Client: What surface of the target does the binder cover?

Consultant: A largely hydrophobic helix face and the loops beside it, on the bifunctional DNA primase/polymerase N-terminal domain-containing protein from Nocardia. The minibinder lays two helices across it. All structures and binding effects here are predictions from modelled interfaces, not measurements.

Client: These are the sequences.

Target: MHPTRSSEVPVFESCCSPHESAHLLRARYGLPVELFADRLYLTTGHDMEAIVVPSGLSEQVRARLAHLPQATPAIVDPRNRYCTFLTAPTNPYHTVPQPIQHELGFQGVTVPQPGTRVMLPRSDDQFGWHWAYEPTPGRLRLPQRSLVLAAIRLSIYEGADVIPA

Starting binder: NSSSSSSSSLSSKERKKILKLIDKVFAKYEKVFRSGSASDKKIERLSELLFLIVEAFGENDFNQVLKLIRQFNKELD

Computed backbone of the complex, before any changes:
Amino acid sequence: MHPTRSSEVPVFESCCSPHESAHLLRARYGLPVELFADRLYLTTGHDMEAIVVPSGLSEQVRARLAHLPQATPAIVDPRNRYCTFLTAPTNPYHTVPQPIQHELGFQGVTVPQPGTRVMLPRSDDQFGWHWAYEPTPGRLRLPQRSLVLAAIRLSIYEGADVIPA
Amino acid sequence: NSSSSSSSSLSSKERKKILKLIDKVFAKYEKVFRSGSASDKKIERLSELLFLIVEAFGENDFNQVLKLIRQFNKELD
């Protein structure tokens, strides 16, 4: 009796080099992956933005965004402290208005400056950088940044109640 | 001065009802986005309206929230 399925080796195991992982992410999801020092990342700015949300808030945000067909791609850091949502930029609002930035900052939410690196998963390992939500295979379609910010702000407000005087 | 009974305060229950209406707006946005038939301009306008809806909600301007929801629904057509 001999093995009958040599082709059943998982693709990620056979593609564990950083170059192979970058190619896979580009081909499967259309992600503009950059490779440096054996690390995979995206650079924020022209083609995409990111919003970094503390873990305590991110569950509510993900639940609210789960209705989107591409599911907002979301990446969790190895220490499970933050969840980074990927978005399309919103013109003409490249910068978030100051009052909104202050509100978000008080809750620990960060909108990285253009040119910031967002680390990508290299494998299916849940102990490293990993997807909370994978992009939909095919052409990359990201939700508008304003939509994701709206979901975050609603999640913040959902726990708040205006108490009558 | 106690005119608050008629003007702007909403109970926690009424506030949650408005939040549910906004969640339905998110669901309608998803349907349009998923359909693939709407132009990029229309998708951008809908997301800007949704942003304004949430801004009005945060300001407790619930009449404006409802007005903007009506505008959102009209834009869907």

Each variant mutates the parent, meaning the best binder so far. What does F51Y do?

Consultant: The predicted effect is negative. F51, on the binder's second helix, rests against target I100, S146 and L149. The added hydroxyl may fit poorly there, but the variant cannot be placed reliably. The parent stays.

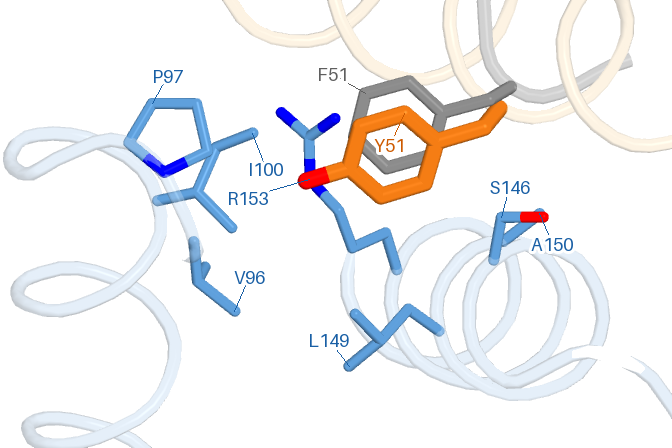
F51Y near target I100, S146 and L149, with the old side chain gray, the new orange and target residues blue. Only one of the repeated predictions is pictured each time, with dashes for its possible hydrogen bonds; the discussion ignores those that don't recur across predictions.

Client: What about A27V with R34E?

Consultant: That comes out far ahead in the prediction and becomes the parent. On the first helix, A27 has no lasting contact, whereas V27 reaches target H67. Position 34 trades packing on target P69 for glancing contacts with H67, L68 and R141. Binder R15 also meets target D161. Reversing a positive charge near R141 plausibly helps, though neither mutation is isolated.

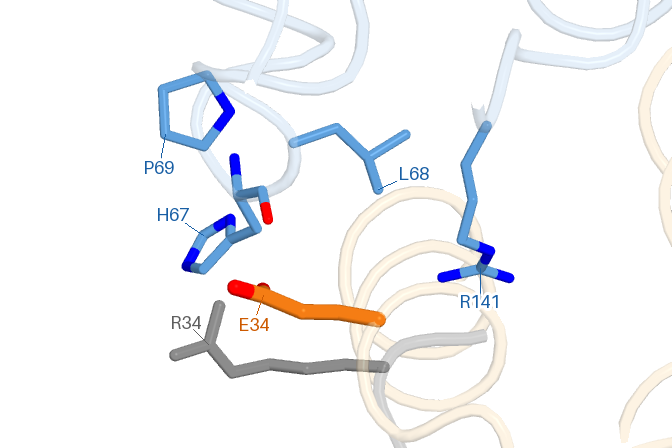
R34E near target H67, L68, P69 and R141.

Client: And E30Q with F57L?

Consultant: The pair underperforms badly in silico and is dropped. Binder E30 lies against target L65, H67 and L68, hydrogen bonding to the H67 backbone, while binder F57 covers L154 and Y157. Losing the charge or the ring could matter; no dependable pose emerges to say which.

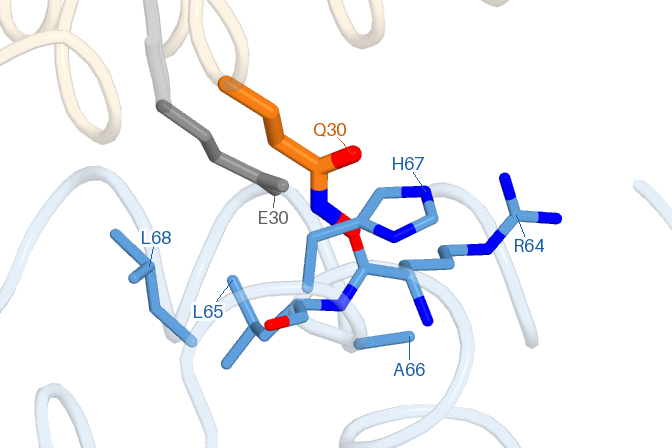
E30Q near target L65, H67 and L68.

Client: How does E44G fare?

Consultant: It comes out ahead in the prediction and is kept. On the second helix, E44 grazes target Q144 and G44 grazes N91 and Y93. More telling is a shift in pose: binder Y29 and F33 settle on Q144, and E34 forms a salt bridge with target R141. Binder V27 and E30 leave H67, and F33 loses its backbone hydrogen bond to R141. Removing the side chain may permit this reseating.

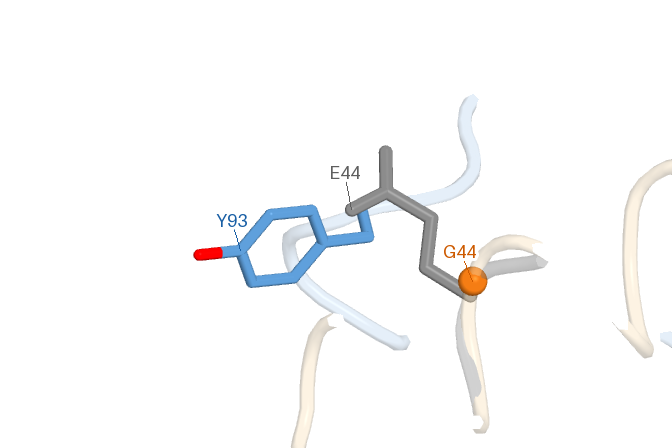
E44G near target Y93, with the old binder laid onto the new pose.

Client: What happens with R15K and L50D?

Consultant: The predicted effect is strongly negative, so neither is kept. Binder R15 pairs with target D161, and binder L50 sits on L147 and A150. The new pose is uncertain, but lysine preserves the charge, whereas aspartate brings one to a nonpolar patch, making L50D the likelier culprit.

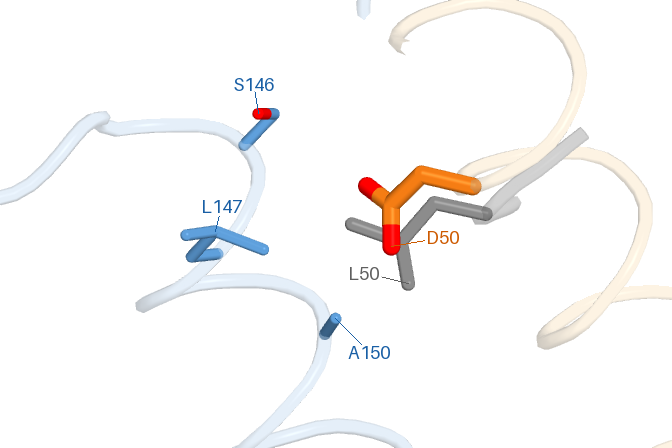
L50D near target S146, L147 and A150.

Client: What about F33L?

Consultant: It underperforms in silico, and F33 stays. Leucine keeps the contact with target Q144 and adds H94, so the contacts don't explain the loss. Perhaps a flat ring suits the glutamine better.

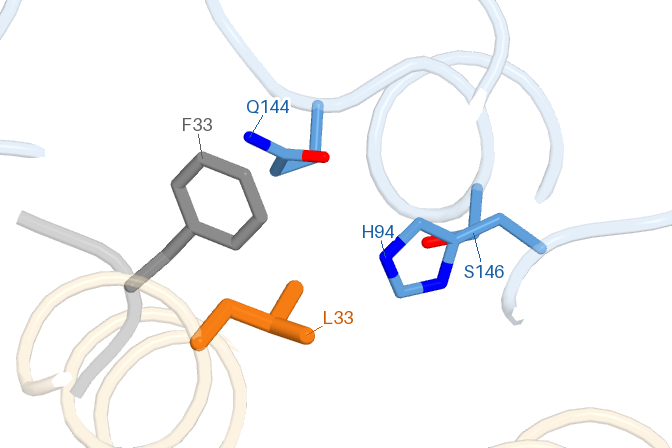
F33L near target H94, Q144 and S146.

Client: And E34K?

Consultant: It comes out far behind in the prediction, and E34 stays. Lysine replaces the acidic partner of target R141 with a like charge. Repulsion is a reasonable inference, although the variant has no trustworthy pose.

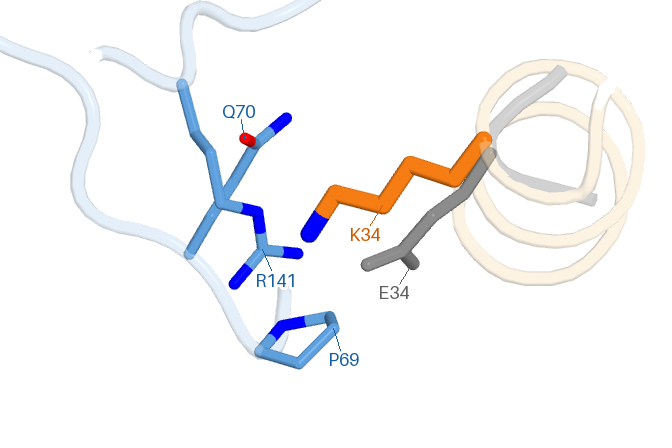
E34K near target P69, Q70 and R141, with the variant laid onto the parent's pose.

Client: What do F26V and E30R do together?

Consultant: The predicted effect is about neutral, so the parent stands. Binder F26 touches target R64, L65, L147, A150, A151 and L154; valine retains only L147. E30 hydrogen bonds to target Q70, while arginine bonds to its backbone and also lies against L68 and L147. Binder E48 gains a hydrogen bond to target H94. Gains may offset losses, or the ring may be dispensable.

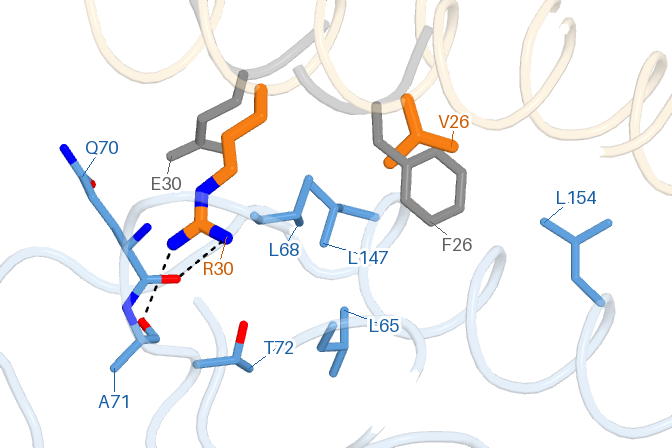
F26V and E30R near target L65, L68, Q70, L147 and L154.

Client: How about L10H, E30H, F51Y and V54L?

Consultant: That set underperforms heavily in silico and is discarded. Binder position 10 stays off the interface. H30 exchanges the hydrogen bond to target Q70 for contacts with L68 and P69, Y51 swaps target P97 for L149, and L54 loses target Y157 despite being larger. The blame cannot be divided, though F51Y alone has already scored poorly.

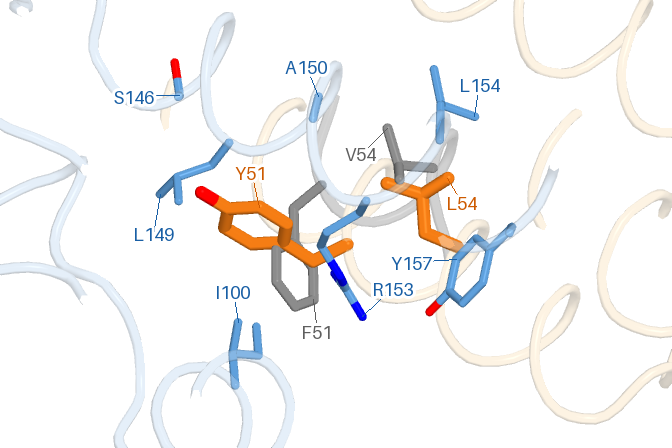
F51Y and V54L near target I100, L149, A150, R153, L154 and Y157.

Client: And I43S, L50R, F51D and G58L?

Consultant: They come out far behind in the prediction, leaving the parent in place. Binder I43 and G58 only brush target N91 and Y157, respectively. L50 covers target L147 and A150, and F51 meets P97, I100 and R153. A charge at 50 is again suspect, but with four mutations and no reliable pose, that is conjecture.

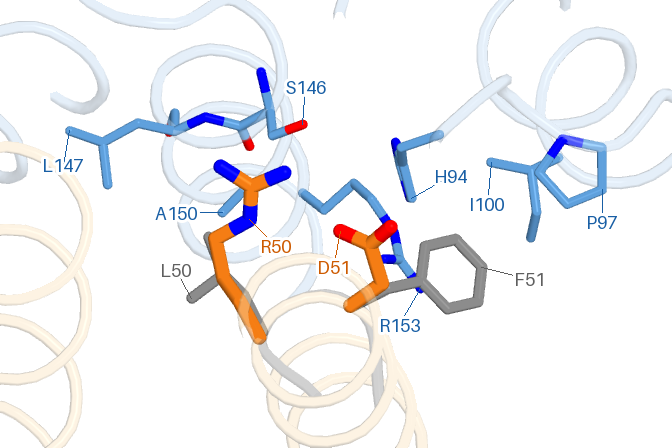
L50R and F51D near target P97, I100, L147, A150 and R153, with the variant laid onto the parent's pose.

Client: What does K41I do?

Consultant: Its predicted effect is strongly negative, and K41 stays. This second-helix lysine just reaches target Y93, isoleucine makes no lasting contact, and binder F51 loses target P97. Such small changes hardly explain so large a drop.

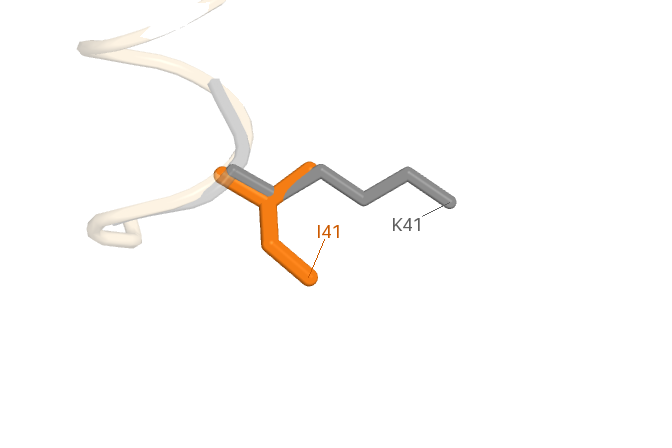
K41I, with the old binder laid onto the new pose and no target residue close enough to draw.

Client: What about F26M?

Consultant: It outperforms by a wide margin in silico and becomes the parent. Methionine keeps target L147, A150 and A151 while giving up R64, L65 and L154. Binder E30 gains a hydrogen bond to the target's Q70 backbone, and E48 one to H94. A flexible hydrophobic chain may fill this spot while letting its neighbors seat better.

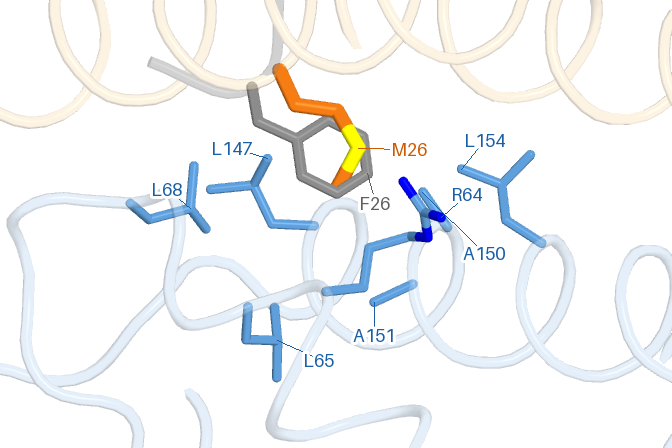
F26M near target R64, L65, L147, A150, A151 and L154.

Client: And M26Y with K41H?

Consultant: The pair comes out far behind in the prediction and is dropped. It restores a ring where binder M26 meets target L147, A150 and A151, and replaces the lysine resting on target Y93. Either could hurt, and the pose is too uncertain to decide.

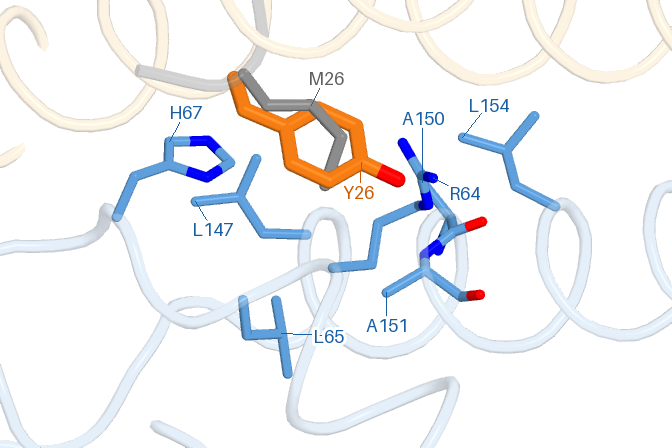
M26Y near target L147, A150 and A151.

Client: How do E30L, D40P, K41L and F51Y fare?

Consultant: The predicted effect is negative, so the parent stands. L30 keeps its neighbors but cannot match glutamate's hydrogen bond to the target's Q70 backbone. P40 and L41 still touch target Y93, but D40's backbone bond to N91 disappears, and Y51 loses target H94. Binder D23 gains a hydrogen bond to target H67, apparently too little compensation.

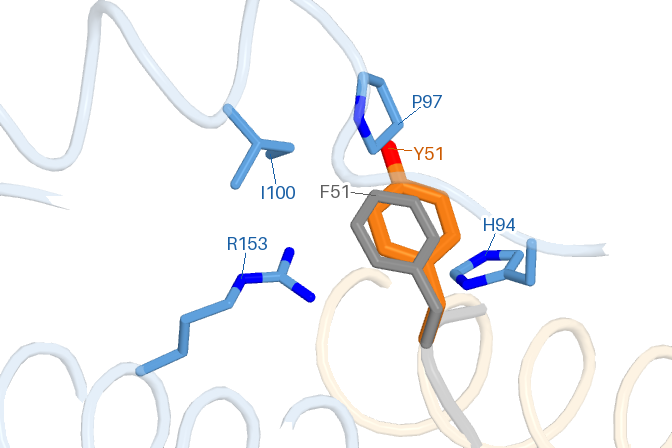
F51Y near target H94, P97, I100 and R153.

Client: What about D23E, E30G, E48Q and F51D?

Consultant: This variant outperforms in silico and takes over as parent. E23 preserves the salt bridge to target R64. G30 sheds side-chain packing but hydrogen bonds to Q70 through its own backbone. Q48 gives up the hydrogen bond to target H94, and D51 makes one instead, losing P97 while retaining I100 and the backbone bond to R153. Binder V27, E34 and I43 gain packing on target H67, P69 and N91, respectively. Aspartate may suit the nearby histidine and arginine, though the credit belongs to the whole set.

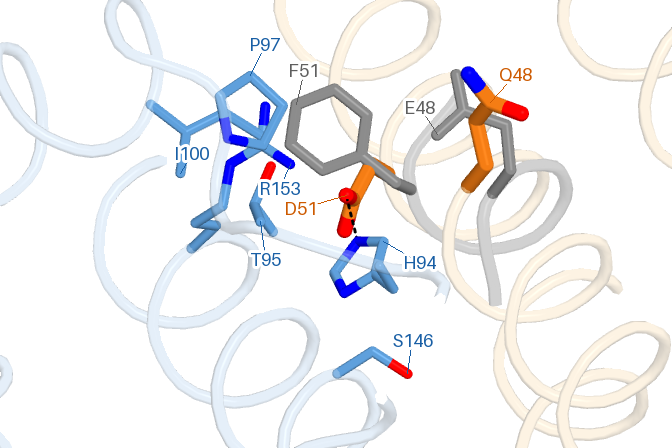
F51D and E48Q near target H94, P97, I100 and R153.

Client: Which design is best overall?

Consultant: That last variant, far ahead of the start in the prediction and with a confidently modelled interface. It carries D23E, F26M, A27V, E30G, R34E, E44G, E48Q and F51D.

Final binder: NSSSSSSSSLSSKERKKILKLIEKVMVKYGKVFESGSASDKKIGRLSQLLDLIVEAFGENDFNQVLKLIRQFNKELD

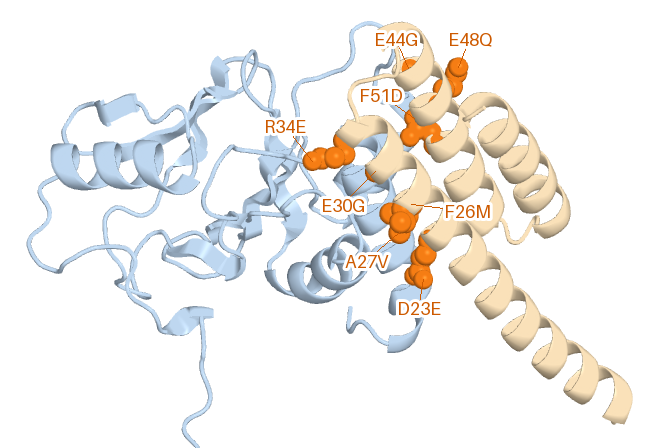
The final complex, with the target pale blue, the binder pale orange and side chains differing from the start as orange spheres.

Client: So what does this target want from a binder?

Consultant: The predictions favor hydrophobic side chains at binder 19, 26, 50, 54 and 57, covering the target helix around L147, A150, L154 and Y157. At 26, flexible methionine beats phenylalanine. Around that core, they favor acids at 23 and 34 facing target R64 and R141, phenylalanine at 33 against Q144, lysine at 41 beside Y93, and glycine at 44. The best design also has R15 pairing with target E158, and hydrogen bonds from G30 to Q70 and D51 to H94, though none is tested alone.

They disfavor lysine at 34, leucine at 33, isoleucine at 41 and tyrosine at 51. Charge at 50 also looks worth avoiding, although it only appears alongside other mutations.